User: Which surface of the target does this nanobody cover? The target is a KTSC domain-containing protein from Bacteroidota, possibly just one domain of it.

Target sequence: MIKHLHIIFFLFLAACNSGGSNPENADRISCGHIPENFSSYHEAISVIEKSDFKYSDDVNTTRSSWIRGARFYSCSGNEGYFIIETDNGIYIHKNMPVHVWNAFKTADSFGRFYNAYIKNNYQLLLN

Starting nanobody: QVQLQESGGGLVQAGGSLRLSCAASGNISLVKPMGWYRQAPGKEREFVAAIADDGYTNYADSVKGRFTISRDNAKNTVYLQMNSLKPEDTAVYYCASFNSPYWGQGTQVTVSS

Computed backbone of the complex, before any changes:
Amino acid sequence: MIKHLHIIFFLFLAACNSGGSNPENADRISCGHIPENFSSYHEAISVIEKSDFKYSDDVNTTRSSWIRGARFYSCSGNEGYFIIETDNGIYIHKNMPVHVWNAFKTADSFGRFYNAYIKNNYQLLLN
Amino acid sequence: QVQLQESGGGLVQAGGSLRLSCAASGNISLVKPMGWYRQAPGKEREFVAAIADDGYTNYADSVKGRFTISRDNAKNTVYLQMNSLKPEDTAVYYCASFNSPYWGQGTQVTVSS
Repeated sequence: MIKHLHIIFFLFLAACNSGGSNPENADRISCGHIPENFSSYHEAISVIEKSDFKYSDDVNTTRSSWIRGARFYSCSGNEGYFIIETDNGIYIHKNMPVHVWNAFKTADSFGRFYNAYIKNNYQLLLN
Repeated sequence: QVQLQESGGGLVQAGGSLRLSCAASGNISLVKPMGWYRQAPGKEREFVAAIADDGYTNYADSVKGRFTISRDNAKNTVYLQMNSLKPEDTAVYYCASFNSPYWGQGTQVTVSS
């Protein structure tokens, strides 16, 4: 399966390095220190999006009528967090296999794929 | 526990057809939805096709129009009909579950020119 998403990770790091002062970058968390549990979905999304993962990737969603962004983050390279931004909200999934992410990227319809294969799976359980 | 068993691989000339099967046994509620992946020597494993519980299908661009995924729920079996095969389709083909970490052992497909 995908062992390294370092091209996306490199671009992500370059974007962070080119920015000016950003308090969120000053508090970034690396693999090994990412919390296992969260008390709200808002907290989980905020922490995960600001963490430094070994593998990260995203897909261009401009062709979707209601999906505004989709990103995948992994420490192991085998499974990870999936964050999807829609007109109805932002949702986070945990322990999504990288093979599901790779299939999602090739989908004709990101929304239909999400509803059929992801939405009811890989649930992040709150404390 | 779930076991996934692929079958139907083999050697076929370019332009030919093969039908792969993936039979699931054990706690089959853990193997929906299902998909097919493939891995050629020296390459990363890549997505081929998937089928959801409601029959929605999805295909990689490289196989659209040539491959068809289907399911027989009574037999707990997912099929991949592969038509118009090309040498580039040569790979080990794996079935996998989308909602659990189960994979089959793989079946070799070799397409000769």

Reply: It covers a largely helical patch. Binder CDR1 and CDR2 gather around target Y117, framework residues meet target H99 and A103, and CDR3 reaches target V100 and Y122. Numbering runs sequentially along each chain, without an antibody scheme. All structures and outcomes here are computed predictions, untested by experiment. Each variant is built on, and compared with, the reference, meaning the top-ranked design at that point.

User: What does I to L at position 51 do? This CDR2 residue only grazes target Y117.

Reply: The variant ranks about level, so the starting design remains the reference. Binder L51 makes a backbone hydrogen bond to target Y117, while binder Y56 loses contact with target A116. The similar side chains seem interchangeable here.

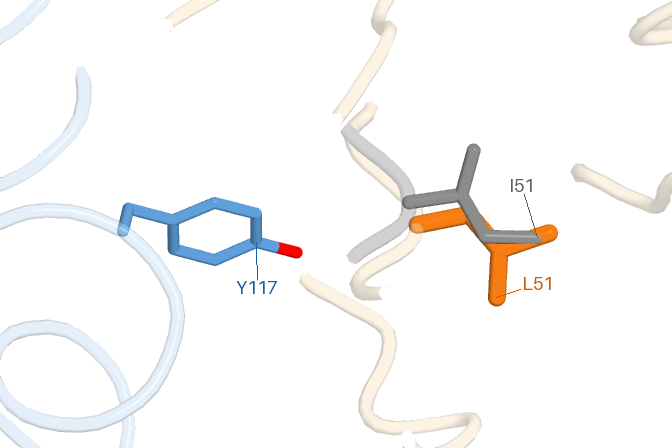
I to L at position 51 beside target Y117, with the old side chain gray, the new one orange and target residues blue. Each close-up shows one of several predicted models, with close polar atoms joined by dashes; the discussion ignores those that don't recur across predictions.

User: And S to L at position 97, in CDR3, where the serine brushes target H99?

Reply: It outperforms the reference by a wide margin in silico and takes its place. The L97 backbone hydrogen-bonds to target H99, which binder A96 now also touches. Binder N58 gains contact with target Y117, and binder A52 trades its hydrogen bond to Y117 for contact with target A116. Since the new bond at 97 uses the backbone, leucine probably helps indirectly, by positioning CDR3.

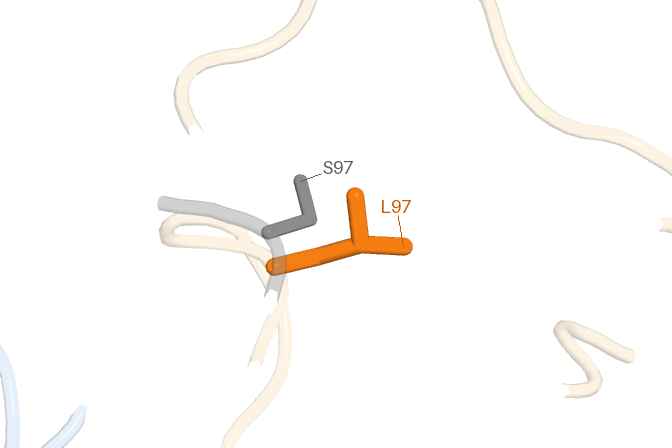
S to L at position 97, with no target residue near enough to draw.

User: Binder N58 in CDR2 now lies against target Y117 and hydrogen-bonds to it. What about N to H at position 58?

Reply: That ranks lower. Histidine leaves Y117, hydrogen-bonding to target T106 and the A103 backbone and touching target A107 and F113. Binder Y37 and L97 each lose a hydrogen bond to target H99. CDR3 forms new bonds, but these apparently do not make up for the losses.

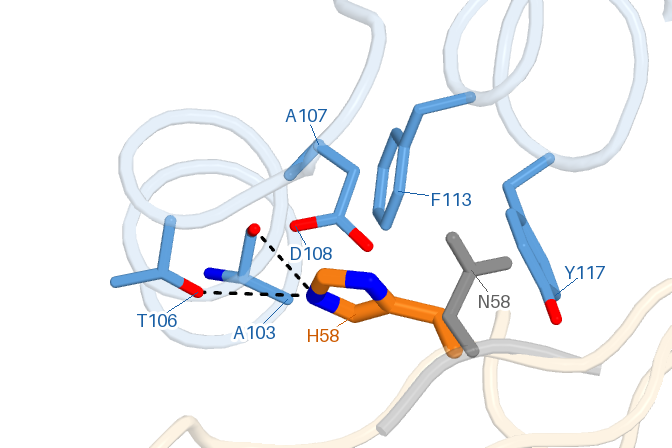
N to H at position 58, with target A103, T106, A107, F113 and Y117.

User: Suppose A to L at position 50 comes with F to S at position 98. A50 in CDR2 contacts target Y117, including through its backbone. F98 in CDR3 touches target H99, V100, F113 and Y117, and its backbone bonds to Y122.

Reply: The pair is expected to reduce affinity sharply, and no reliable binding arrangement emerges. Leucine may crowd Y117, while serine gives up a broad aromatic surface. Either could be responsible.

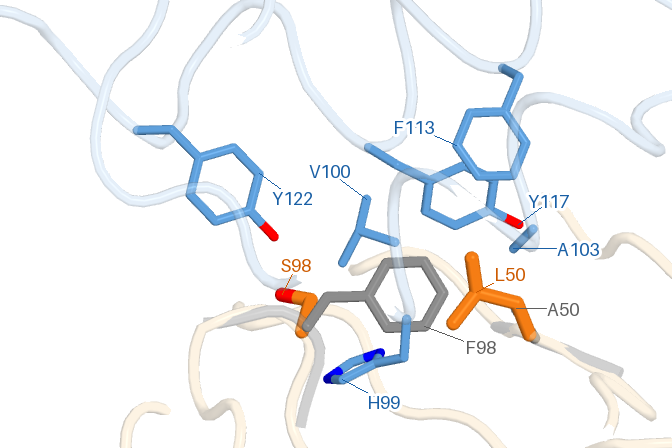
A to L at position 50 and F to S at position 98, with target H99, V100, F113, Y117 and Y122.

User: How does A to W at position 52 fare? That CDR2 alanine sits against target A116 and Y117.

Reply: It ranks far lower, and the nanobody cannot be placed with confidence. A methyl group fits close to this helix, and there is probably no room for an indole ring.

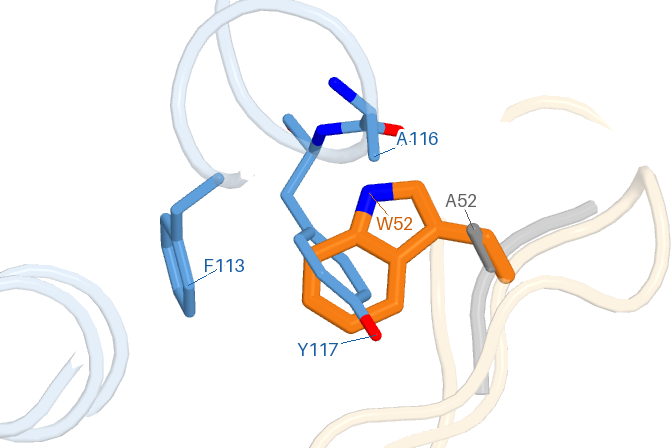
A to W at position 52, overlaid on the earlier design's pose, with target F113, A116 and Y117.

User: What happens with N to G at position 58, the asparagine bonded to target Y117?

Reply: The variant underperforms badly in silico, leaving the complex uncertain. Glycine has no side chain to supply that bond or the packing, and it may also loosen the binder's backbone.

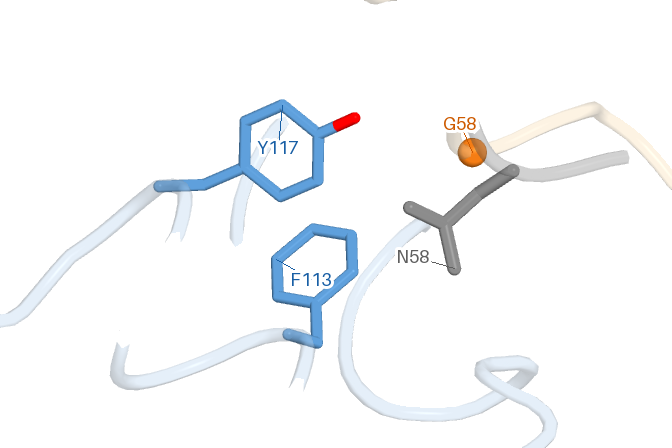
N to G at position 58, with target F113 and Y117.

User: Take D to N at position 53 with Y to K at position 56, both in CDR2. D53 grazes target A116. Y56 rests against target R112, A116 and Y117, with a backbone hydrogen bond to Y117.

Reply: The ranking is essentially unchanged, and the reference stays. N53 makes no consistent contact, and K56 keeps only the backbone bond. The ring at 56 therefore looks dispensable, at least alongside N53, although the two replacements could offset each other.

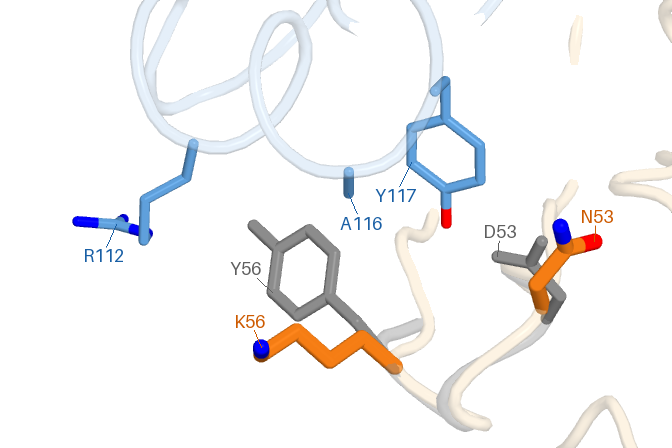
D to N at position 53 and Y to K at position 56, with target R112, A116 and Y117.

User: In CDR3, what about L to Q at position 97 plus P to L at position 101? L97 has its backbone bond to target H99, and P101 touches target N78.

Reply: Together they rank lower. Q97 has no steady contact, and L101 only skims target P97. Binder A96 and F98 also lose touch with target H99, despite gains elsewhere. A polar residue at 97 or the loss of a rigid proline could unsettle the loop, but their effects cannot be separated.

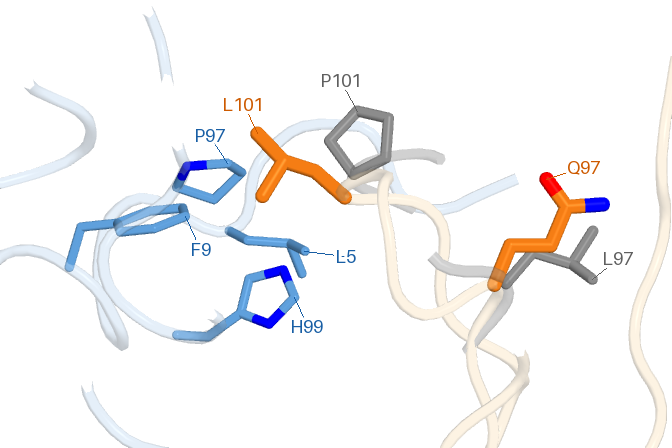
L to Q at position 97 and P to L at position 101, with the old binder overlaid on the new pose near target L5, F9, P97 and H99.

User: And F to K at position 98 with P to R at position 101? The old residues contact the target's H99, V100, F113, Y117 and Y122, and its N78, respectively.

Reply: These are expected to reduce affinity greatly, and the prediction settles on no dependable complex. Lysine would put a charge into a mostly nonpolar patch, and arginine removes the proline's constraint. Both may contribute.

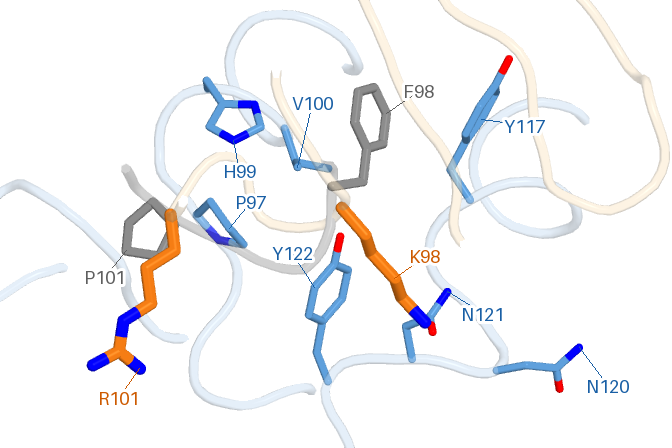
F to K at position 98 and P to R at position 101, overlaid on the earlier design's pose, with target P97, H99, V100, Y117 and Y122.

User: What does L to I at position 97 do, given the leucine's backbone bond to target H99?

Reply: It ranks far lower, with no trustworthy placement. The contacts do not explain so large a drop. Isoleucine branches closer to the backbone, which may disturb CDR3, so hydrophobicity alone seems insufficient here.

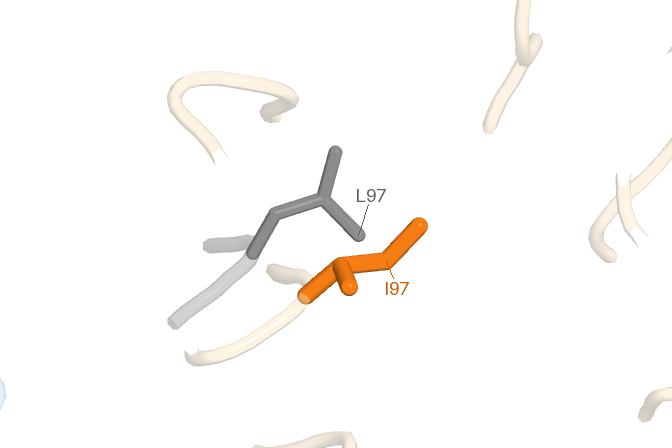
L to I at position 97, with no target residue close enough to show.

User: Consider P to L at position 33 with I to L at position 51. P33 in CDR1 presses against target Y117, which I51 only grazes.

Reply: The combination underperforms heavily in silico, and its binding mode is unresolved. Suspicion falls on position 33, because the replacement at 51 is neutral in the starting design.

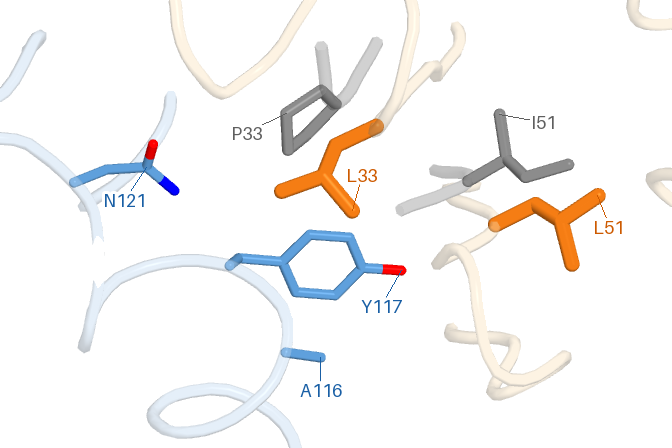
P to L at position 33 and I to L at position 51, with target A116, Y117 and N121.

User: How about N to L at position 58, where asparagine touches and hydrogen-bonds to target Y117?

Reply: This ranks far lower. Leucine contacts target A103, F113 and Y117, but the nanobody shifts, and binder Y37 loses its hold on target H99. Histidine, glycine and leucine all lack the bond to Y117, suggesting that asparagine's size and polar amide help set the orientation.

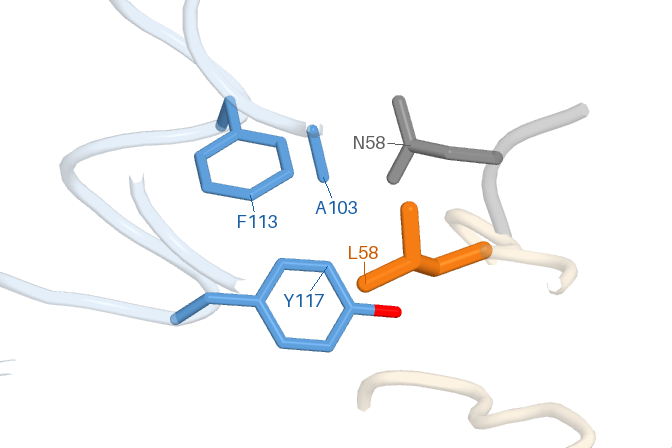
N to L at position 58, with target A103, F113 and Y117.

User: And I to F at position 51, with its light touch on target Y117?

Reply: Predicted affinity holds about steady, so the reference is kept. Phenylalanine also just brushes Y117, which suggests that this side chain contributes little to the interface.

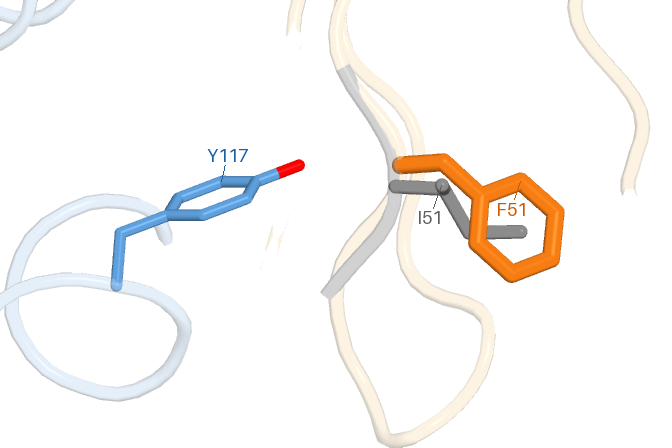
I to F at position 51, with target Y117.

User: What does P to L at position 33 do alone, replacing the proline against target Y117?

Reply: It underperforms by a large margin in silico, without a credible docked structure. This replacement is thus sufficient for a drop like the one seen with L51 included. Proline's compact ring probably both fits Y117 and shapes CDR1.

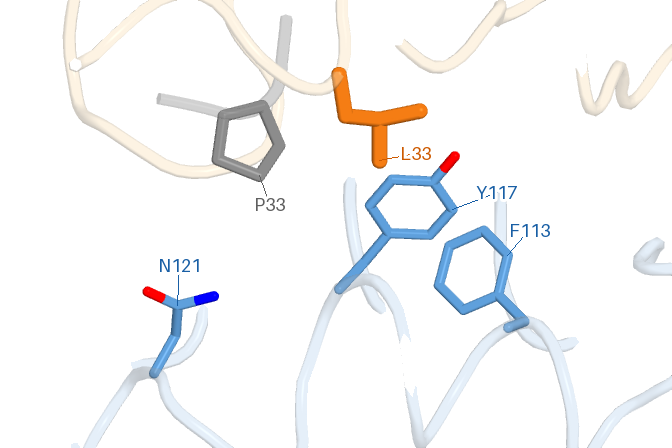
P to L at position 33, with target F113, Y117 and N121.

User: What about A to Y at position 50, where alanine contacts target Y117 and bonds to it through the backbone?

Reply: A steep reduction in affinity is expected, and the nanobody's position becomes uncertain. As with tryptophan at 52, a large side chain probably takes up space that Y117 needs.

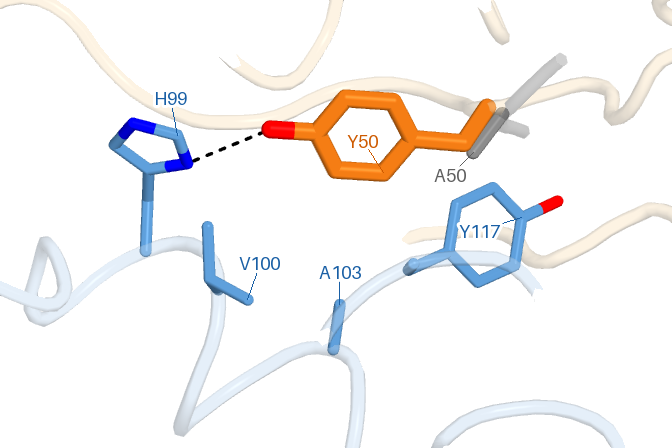
A to Y at position 50, with target H99, V100, A103 and Y117.

User: Suppose I to L at position 51 accompanies Y to F at position 56. I51 grazes target Y117, while Y56 lies against target R112, A116 and Y117.

Reply: This variant ranks higher and becomes the reference. F56 keeps the tyrosine's contacts, including the backbone bond to Y117, and L51 remains marginal. Binder A52 loses contact with target A116, and binder F98 with target H99, so the contacts do not explain the gain. Removing the hydroxyl may suit this surface, but F56 is never tested alone.

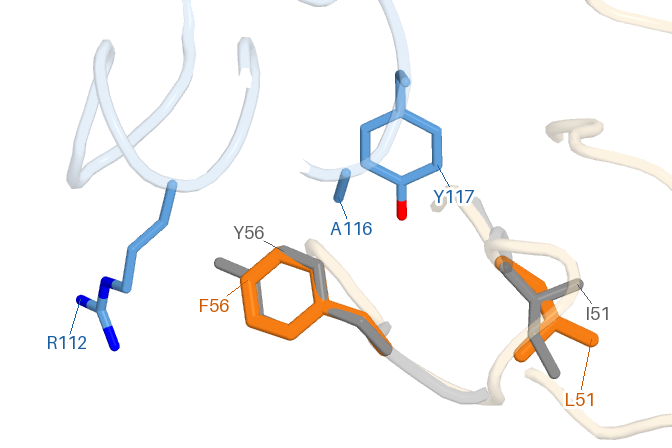
I to L at position 51 and Y to F at position 56, with target R112, A116 and Y117.

User: And N to S at position 99 of the binder? This CDR3 residue skims target P97 and Y122.

Reply: It is expected to enhance affinity and becomes the new reference. Serine skims the same residues, so the contacts offer no clear reason. A smaller side chain may let the loop settle more easily.

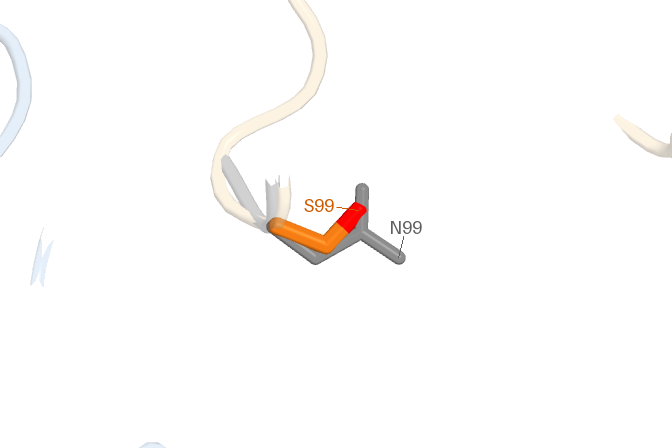
N to S at binder position 99, with no target residue within drawing range.

User: Which design comes out on top, and what does this target want?

Reply: The top design carries L51, F56, L97 and S99. It ranks far above the start, with a confidently predicted interface.

Final nanobody: QVQLQESGGGLVQAGGSLRLSCAASGNISLVKPMGWYRQAPGKEREFVAALADDGFTNYADSVKGRFTISRDNAKNTVYLQMNSLKPEDTAVYYCALFSSPYWGQGTQVTVSS

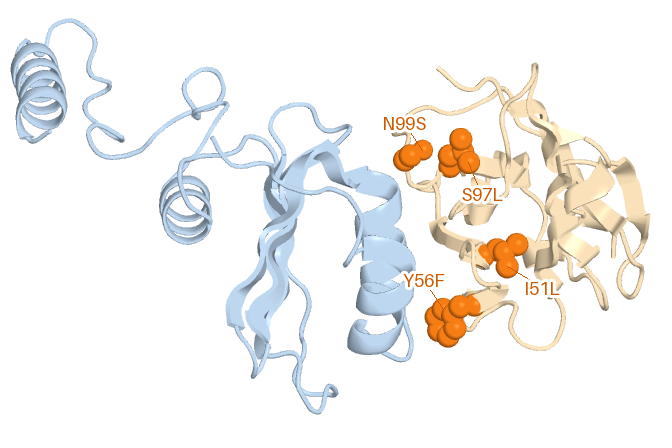
The whole final complex, with the target pale blue, the binder pale orange and side chains that differ from the start as orange spheres.

The predictions favor a close fit around target Y117, with proline at binder position 33, small alanines at 50 and 52, and a hydrogen-bonding asparagine at 58. Target H99 is the other anchor, met by binder Y37, A96, W103 and the CDR3 backbone, with leucine preferred at 97. Binder F98 supplies an aromatic surface for target V100, F113 and Y117, and both variants replacing it rank far lower, though each carries another edit.

Position 51 tolerates several hydrophobic side chains, and the top design pairs phenylalanine at 56 with a small serine at 99. The predictions argue against bulk at 50 or 52, leucine at 33, isoleucine at 97, and replacements at 58 that give up the bond to target Y117.